# An antibody Fv against a putative Se/S carrier protein

The target is a putative Se/S carrier protein-like domain-containing protein from a Fermentibacteria bacterium, or possibly one domain of it. The site combines a largely charged helix, the loop that follows it and neighbouring strands.

Target sequence: MADHLYMIFKSMTHVLSAERTARKSGIFCRMVPIPREISTDCGMCISVKTQDGPAFLDAVKEKGLEPERVEEHEGSGPKSRCYYS

Starting heavy and light variable domains: VH: DVQLQESGPSLVKPSQTLSLTCSVTGDSITSKHWSWIRKFPGNRLEYMGYVSDDGGALYNPSLKSRISITRDTSKNQYYLDLNSVTTEDTATYYCANRVLDYWGQGTLVTVSA VL: DIVLTQSPATLSVTPGNSVSLSCRASQSVTLLLHWYQQKSHESPRLLIKYALFLQSGIPSRFRGRGRGTRFRLSINSVETEDFGMYFCQQSLSKLYTFGGGTKLEIK

Predicted structure:
């Protein structure tokens, strides 16, 4: 089983709301760039340790926040920053 | 400790409105989203919809013109109203939270002349 | 609608043997797939959430695996209290759907 779960939401607004909801529930998570293995889009998602995944997902779902994808991935933190210029 | 309990009639005549109540204890109804699910004879489960923590609702499109899910925050209850029932609406009806880890006991509603 | 197809419809097993139940989704649901047990005259009980995670209070003989479109529920060394219906459910859509169920019965 992978070390981390990546939670992909449809918009940055949803990502920010999900992170805030998780922190209010005492669940540690990180906002990270979406890994290239998952998407070529230059965007952000939420990374949580695998053992905290169910608690995170339950907390956001109880507030009506629905991730569009939940993926397993080996956590290494942000690999690169996306630039639009 | 969250508990849910369905109440309402066990027999409803065709063309009438099926009305059920879910009483919630151990949690405030305004803190979560709350669901109605039904199980037909033959073990088919159907998600009917939910009422959200702010009072809005989402309905199964197959039921959209017939279903209403509402709540009364002062009584800590939420409700299912299903209009114009037929014998095809005979089922066991469950209330549950949105995550579906807390369920009521279920109530069998038979639609029969 | 996301259609979940469970197989087999009925699975007969002698207590002590192990079984595996299948759920196939008509499109990828990633890990947003859950398993329930329902015994006669009882409400559904959540066994496995998010495909892989055992719900608190559920015996460790239950195991979920899979992702995307193909999922399995395993029961190692079936006990007499395990007989009943098993359903999968997806939560990718706000409109949840359930599989048609697998009946686990004594051989």
């Amino acid at each position: 089983m992978a070390d981390h779960l990546y939670m992909i939401f449809k918009s940055m607004t949803h990502v920010l709301s999900a992170e805030r909801t998780a922190r209010k529930s005492g669940i540690f998570c990180r906002m990270v760039p979406i890994p290239r293995e998952i998407s070529t889009d230059c965007g952000m998602c939420i990374s949580v340790k695998t053992q905290d995944g169910p608690a995170f997902l339950d907390a956001v779902k109880e507030k009506g926040l629905e991730p569009e994808r939940v993926e397993e991935h080996e956590g290494s933190g942000p690999k690169s920053r996306c630039y639009y210029s | 400790d969250v508990q849910l309990q369905e109440s309402g009639p066990s027999l409803v005549k065709p063309s009438q409105t099926l009305s059920l109540t879910c009483s919630v204890t151990g949690d405030s109804i305004t803190s979560k989203h709350w669901s109605w699910i039904r199980k037909f004879p033959g073990n088919r489960l159907e998600y009917m919809g939910y009422v959200s923590d702010d009072g809005g609702a989402l309905y199964n499109p197959s039921l959209k013109s017939r279903i209403s899910i509402t709540r009364d925050t002062s009584k800590n209850q939420y409700y299912l109203d299903l209009n114009s029932v037929t014998t095809e609406d005979t089922a066991t009806y469950y209330c549950a939270n949105r995550v579906l880890d807390y369920w009521g006991q279920g109530t069998l509603v038979t639609v029969s002349a | 609608d996301i259609v979940l197809t469970q197989s087999p419809a009925t699975l007969s097993v002698t207590p002590g043997n192990s079984v595996s139940l299948s759920c196939r989704a008509s499109q990828s649901v990633t890990l947003l797939l859950h398993w329930y047990q329902q015994k006669s005259h009882e409400s559904p009980r959540l066994l496995i959430k998010y495909a892989l995670f055992l719900q608190s209070g559920i015996p460790s003989r239950f195991r979920g695996r899979g992702r995307g479109t193909r999922f399995r529920l395993s029961i190692n060394s079936v006990e007499t209290e395990d007989f009943g219906m098993y359903f999968c459910q997806q939560s990718l859509s706000k409109l949840y759907t359930f599989g048609g169920g697998t009946k686990l019965e004594i051989k």

On the target, the helical part runs from Thr50 to Lys63, the loop includes Gly64 and Glu66, and a strand continues from Glu68 to Glu72, with Met1 and Leu5 nearby. Antibody residues are labelled heavy or light, and numbering is sequential along each chain rather than by an antibody scheme.

Nothing here has been assayed; all structures and effects on binding are model predictions. Each mutant is made from, and compared with, the best design so far, called the parent sequence.

## The helix and the loops facing it

Heavy Ser31Thr adds a methyl group to a CDR-H1 residue that only grazes target Glu62 and Lys63. Its predicted effect on binding is a probable wash. Threonine stays just as peripheral, while contacts lapse between heavy Val99 and target Asp58 and between light Lys49 and target Pro54. The methyl apparently finds nothing to rest on, and serine stays.

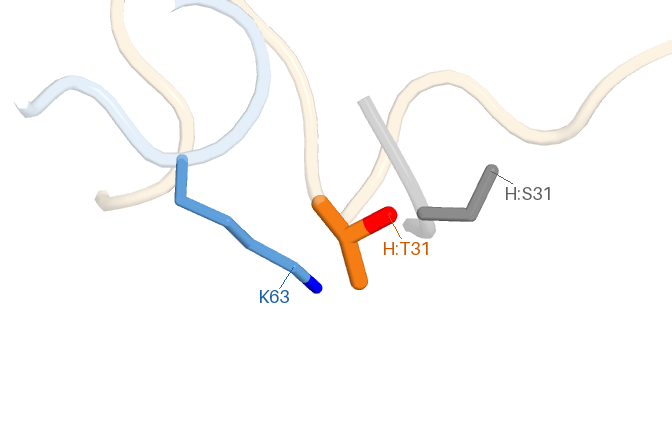
Heavy Ser31Thr near target Lys63, with the old side chain gray, the new one orange and target residues blue. Dashes in these pictures mark polar contacts in a single prediction; the description keeps to bonds found in a majority of the models.

Light Tyr50Ala removes a CDR-L2 ring that lies against target Pro54 and Leu57 and hydrogen-bonds to Asp58. The substitution makes predicted binding far weaker. The mutant cannot be placed reliably on the target, but a methyl group presumably replaces neither the ring's broad surface nor its hydroxyl. Tyrosine is retained.

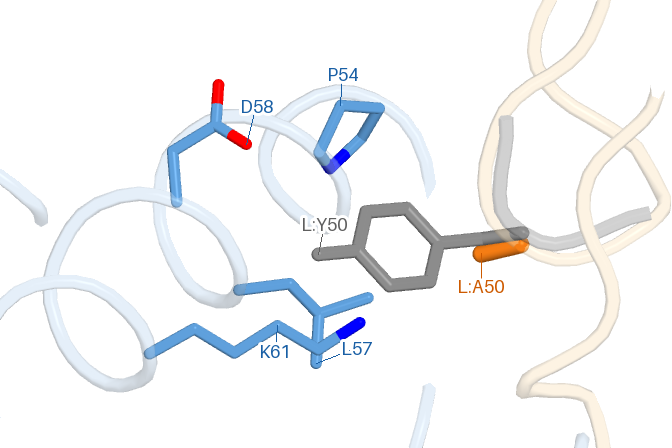
Light Tyr50Ala with target Pro54, Leu57, Asp58 and Lys61.

Heavy Lys32Phe puts an aromatic ring in place of a CDR-H1 lysine that rests against target Glu62. The predicted outcome is essentially no change in affinity. Phenylalanine meets the same glutamate, which suggests that the lysine's charge contributes little despite its acidic neighbour. The parent sequence is unchanged.

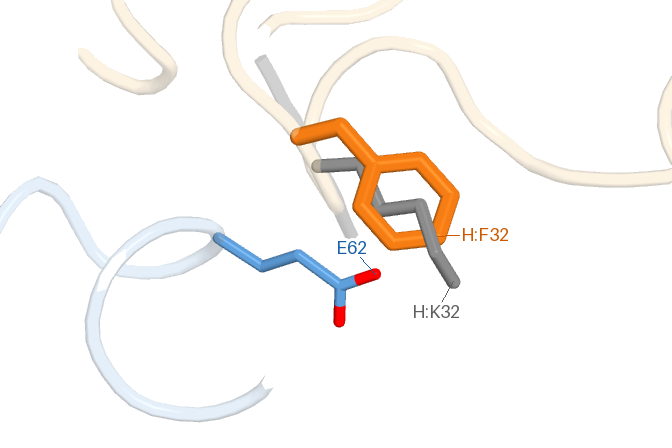
Heavy Lys32Phe beside target Glu62.

Light Tyr50Glu exchanges the ring that meets target Pro54, Leu57 and Asp58 for a carboxylate. Modelled binding strength seems lower than for the parent sequence, so the mutant is set aside. Glutamate keeps the Leu57 contact, now shared by light Leu32, and forms a salt bridge with target Lys61. However, it leaves Pro54 and brings negative charge close to Asp58. The new ion pair probably cannot repay lost packing and a hydrogen bond turned into repulsion.

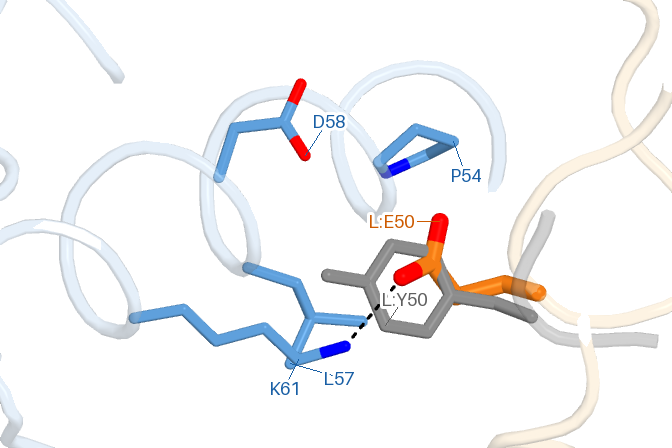
Light Tyr50Glu among target Pro54, Leu57, Asp58 and Lys61.

## Charges around the end of the helix

Heavy Arg98Asp reverses the charge of a CDR-H3 residue that lies along target Lys61 and forms a salt bridge with Glu66. The prediction is a probable impairment of binding, and a large one. No dependable pose emerges. A short acid would be expected to lose the packing and repel Glu66, and arginine stays.

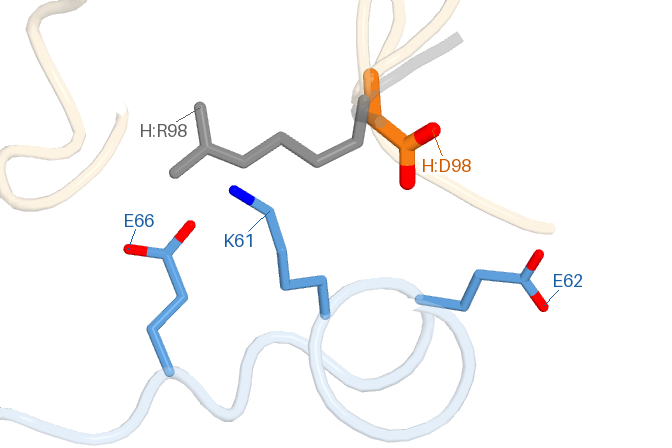
Heavy Arg98Asp with target Lys61, Glu62 and Glu66.

Heavy Arg98Lys offers a different cation to the arginine's partners, target Lys61 and Glu66. It makes computed binding no different to speak of. Lysine preserves both the packing and the salt bridge, so a long, positive side chain seems sufficient without the guanidinium group. The parent sequence keeps arginine.

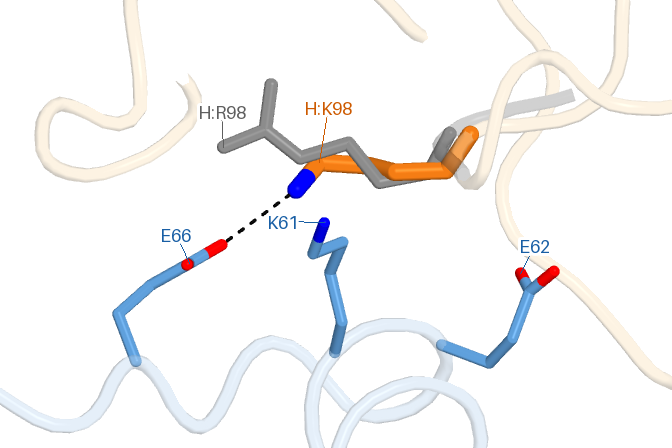
Heavy Arg98Lys with target Lys61, Glu62 and Glu66.

Heavy Lys32Asn shortens and neutralizes the side chain lying against target Glu62. Affinity is predicted to stay about the same. Asparagine hardly reaches the glutamate, heavy Val99 loses touch with target Asp58 and Glu62, and light Tyr50 picks up target Lys61. Close packing from position 32 appears dispensable, though lysine remains in place.

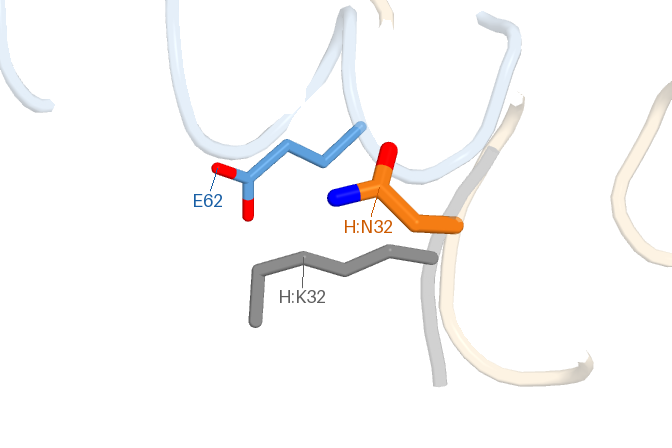
Heavy Lys32Asn beside target Glu62.

Heavy Ser31Arg places a long cation where serine skims target Glu62 and Lys63. Predicted binding strength seems level with the parent sequence. Arginine only brushes Glu62 and forms no salt bridge. Light Leu31 gains contact with target Glu72, while heavy Val99 parts from target Asp58 and Glu62. Merely being near an opposite charge seems to earn nothing, and the substitution is dropped.

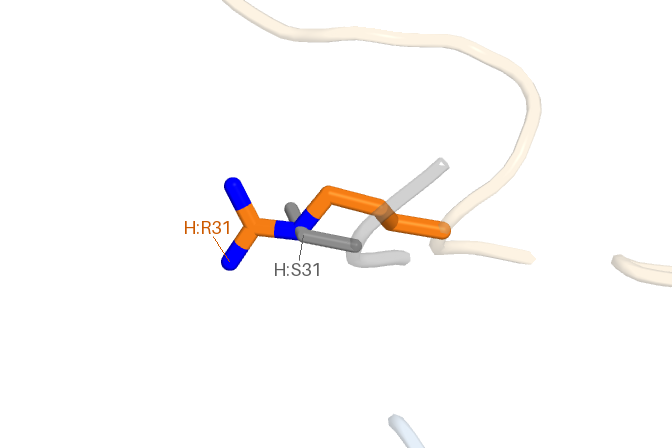
Heavy Ser31Arg, with no target residue close enough to be drawn.

## The strand and the loop leading into it

Light Leu32Arg introduces a charge at a CDR-L1 position that sits against target Val70. The modelled result is a probable impairment of binding, and a severe one. The complex is too uncertain for new contacts to be read. Arginine is probably too long and too costly to strip of water for this nonpolar contact, so leucine stays.

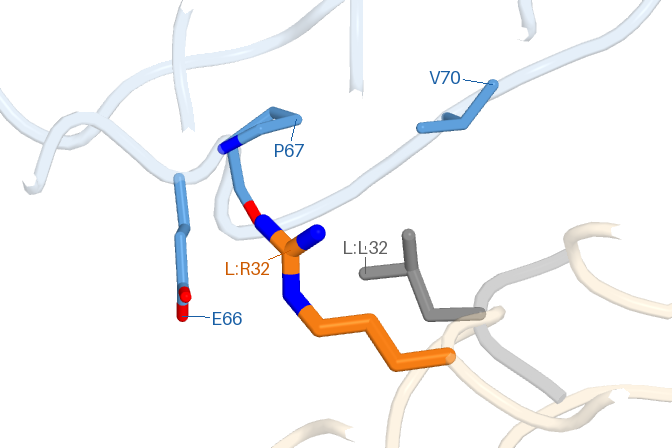
Light Leu32Arg with target Glu66, Pro67 and Val70.

Heavy Arg98Glu replaces the partner of target Lys61 and Glu66 with an acid one methylene longer than aspartate. This makes predicted binding weaker, and it is not adopted. Again there is no trustworthy pose. With lysine tolerated and both acids penalized, the simplest inference is that this position needs a positive charge opposite Glu66.

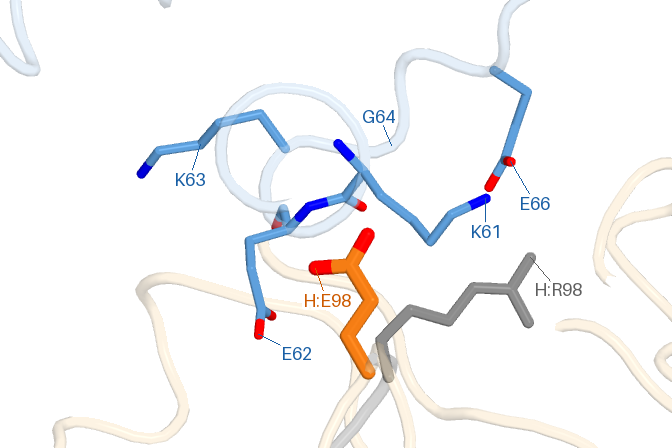
Heavy Arg98Glu laid onto the earlier design's pose, with target Lys61, Glu62, Lys63, Gly64 and Glu66.

Heavy His33Tyr enlarges a CDR-H1 ring that touches target Gly64. The predicted outcome is a large gain of affinity. Tyrosine spreads across target Glu62, Lys63 and Gly64 and makes a backbone hydrogen bond with Glu62. Heavy Arg98 and Val99 also gain backbone hydrogen bonds to that glutamate, and light Tyr50 reaches target Lys61. The larger ring probably covers the helix end more fully and helps seat CDR-H3 beside it. This mutant becomes the parent sequence.

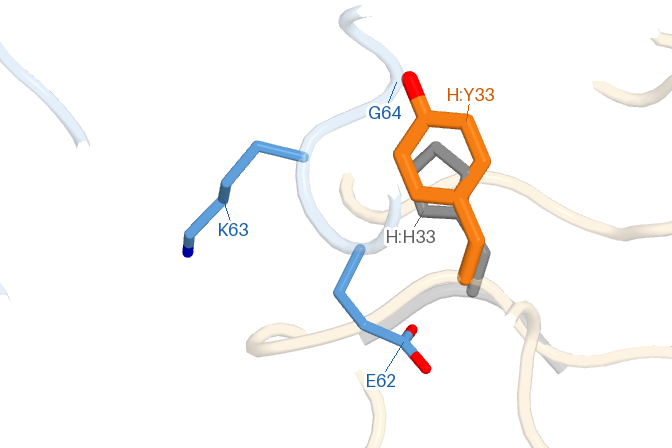
Heavy His33Tyr with target Glu62, Lys63 and Gly64.

Light Lys94Arg changes the cation of a CDR-L3 residue that leans on target Glu66. Computed binding strength seems higher than for the parent sequence. Arginine likewise leans on Glu66 without a salt bridge, and heavy Val99 recovers a contact with target Lys61 seen in the starting design. The flat guanidinium may fit better, but the contacts do not clearly explain the gain. The substitution is carried forward alongside heavy Tyr33.

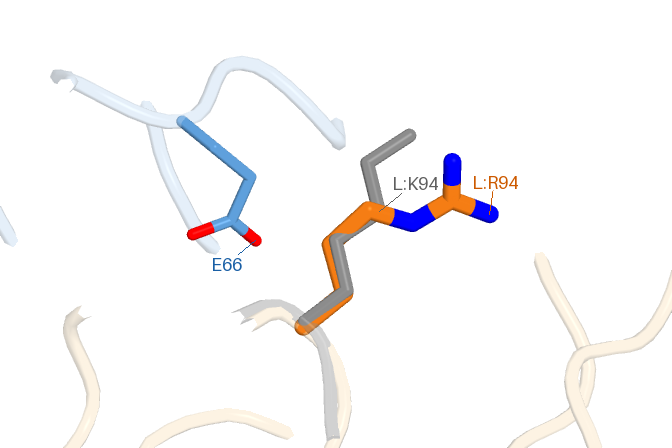
Light Lys94Arg beside target Glu66.

## CDR-H1 and CDR-L1

Heavy Lys32Gly removes the side chain that rests on target Glu62. A probable impairment of binding is predicted, by a wide margin. Glycine scarcely meets the glutamate, but that was also true of the tolerated asparagine, so lost contact is an incomplete explanation. Glycine may loosen the backbone next to heavy Tyr33, although phenylalanine and asparagine were tried before that tyrosine was present. Lysine is kept.

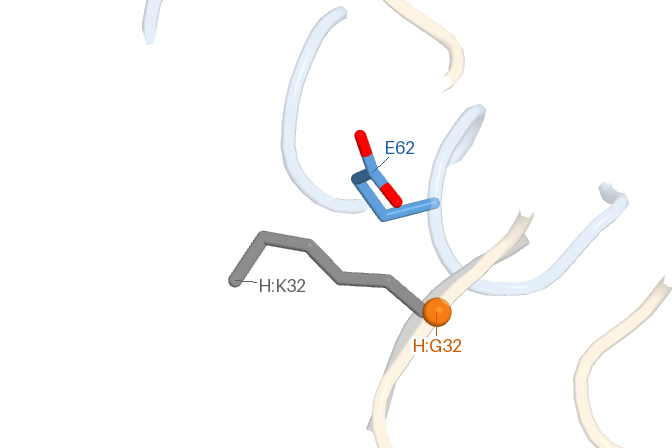
Heavy Lys32Gly beside target Glu62.

Heavy Ile29Val trims one carbon from a CDR-H1 residue that has no lasting contact with the target. It leaves expected binding much as it was. Valine also stays clear of the target and, being another branched hydrophobic residue, probably supports the loop in the same way. Isoleucine remains.

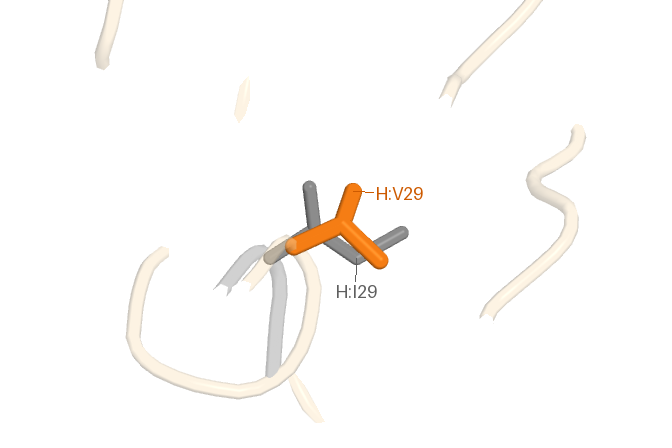
Heavy Ile29Val, with no target residue near enough to be drawn.

Light Leu31Val shortens a CDR-L1 side chain that presses against target Val70. Predicted binding strength seems far lower than for the parent sequence. Valine meets target Leu5 instead, and light Arg67 settles against target Glu72. Across the interface, target Glu62 loses its packing with heavy Tyr33 and its backbone hydrogen bonds with heavy Tyr33 and Arg98, and now lies near the like charge of heavy Asp101. Leucine's reach may therefore help set the orientation of the whole Fv, and it is retained.

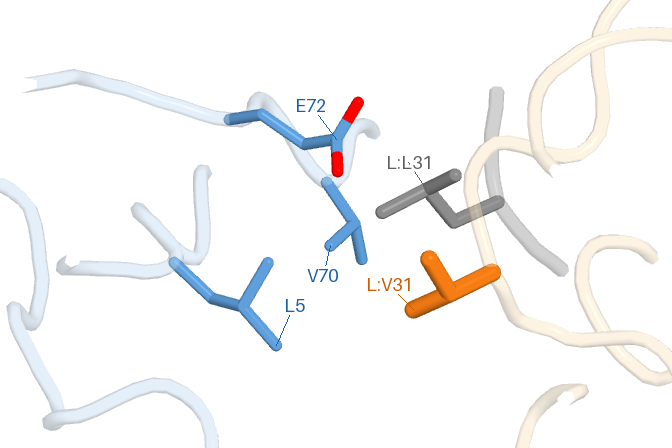
Light Leu31Val with target Leu5, Val70 and Glu72.

## The surroundings of target Glu62

Heavy Tyr33His restores the original residue where tyrosine covers target Glu62, Lys63 and Gly64 and makes a backbone hydrogen bond with Glu62. Modelled binding strength appears far below that of the parent sequence. Histidine only just reaches Gly64. Backbone hydrogen bonds from heavy Ser31 to target Lys63 and from heavy Arg98 to Glu62 disappear, as does the contact of heavy Val99 with target Asp58, although light Leu31 gains target Glu72. The reversal supports the inference that tyrosine steadies its neighbours, and tyrosine stays.

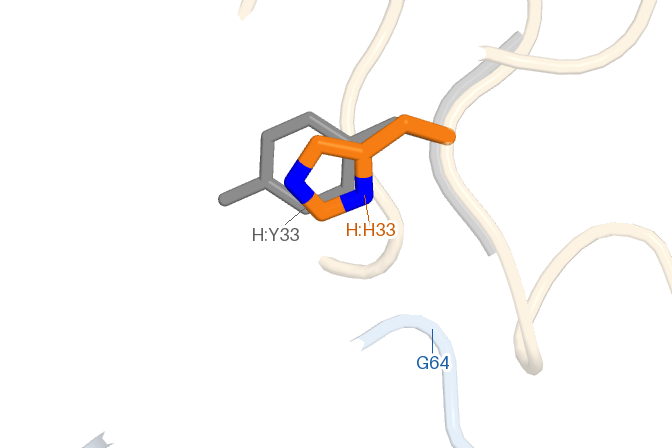
Heavy Tyr33His near target Gly64, with the old binder laid onto the new pose.

Heavy Asn97Glu puts an acid in place of a CDR-H3 amide that hydrogen-bonds to target Glu62. The prediction is a probable and large impairment of binding. The new glutamate finds no stable partner on the target, and heavy Arg98 and Val99 lose their backbone hydrogen bonds to Glu62. Heavy Asp101 is no longer close to the like charge of target Asp58, but any relief appears outweighed. Replacing a hydrogen-bond donor with a carboxylate probably pushes the loop away from Glu62, and the mutant is discarded.

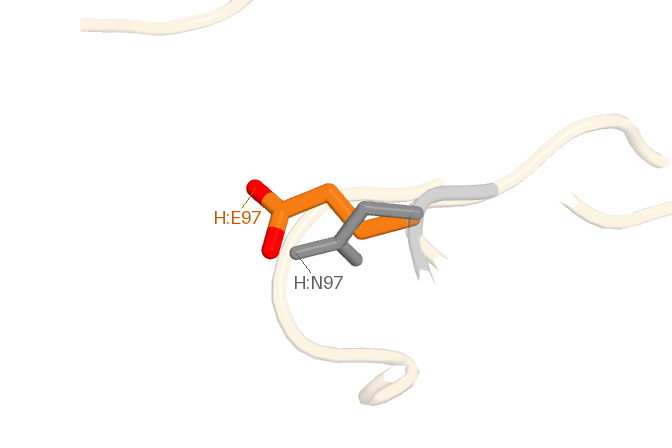
Heavy Asn97Glu, with the old binder laid onto the new pose and no target residue close enough to be drawn.

## The interface as a whole

The best design is heavy His33Tyr/light Lys94Arg, which is predicted to bind far better than the starting design and has a confidently modelled interface.

Final sequence: VH: DVQLQESGPSLVKPSQTLSLTCSVTGDSITSKYWSWIRKFPGNRLEYMGYVSDDGGALYNPSLKSRISITRDTSKNQYYLDLNSVTTEDTATYYCANRVLDYWGQGTLVTVSA VL: DIVLTQSPATLSVTPGNSVSLSCRASQSVTLLLHWYQQKSHESPRLLIKYALFLQSGIPSRFRGRGRGTRFRLSINSVETEDFGMYFCQQSLSRLYTFGGGTKLEIK

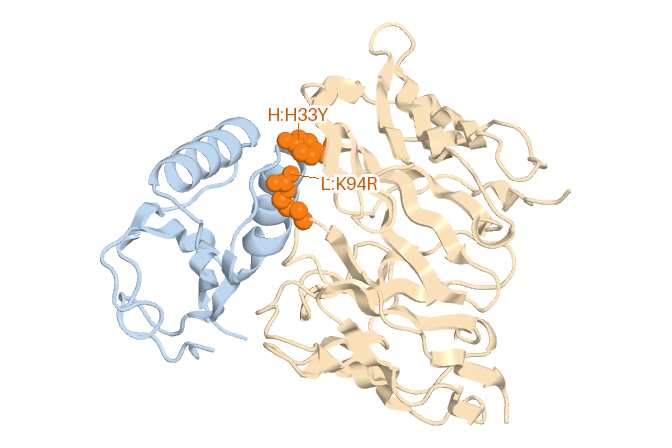
The whole final complex, with the target pale blue, the binder pale orange and the side chains of heavy Tyr33 and light Arg94 as orange spheres.

In the heavy chain, the predictions favor a close fit around target Glu62 and the end of the helix. Tyrosine at position 33 covers this surface, the neutral amide of Asn97 hydrogen-bonds to the glutamate, and backbone hydrogen bonds from CDR-H3 complete the arrangement. Heavy position 98 is best served by a long cation, arginine or lysine, paired with target Glu66.

In the light chain, they favor tyrosine at position 50, which combines packing on target Pro54 and Leu57 with a hydrogen bond to Asp58. They also favor leucines at light positions 31 and 32 against target Val70, and arginine over lysine at light position 94 beside target Glu66.

Heavy positions 29 and 31 accept the substitutions tried without predicted benefit, and heavy position 32 accepts varied side chains, though glycine fares badly there. The predictions argue against acids at heavy positions 97 and 98 or light position 50, all of which face target carboxylates. They also argue against arginine at light position 32, and against smaller side chains at heavy position 33 and light positions 31 and 50, where reach and surface area appear to hold the interface together.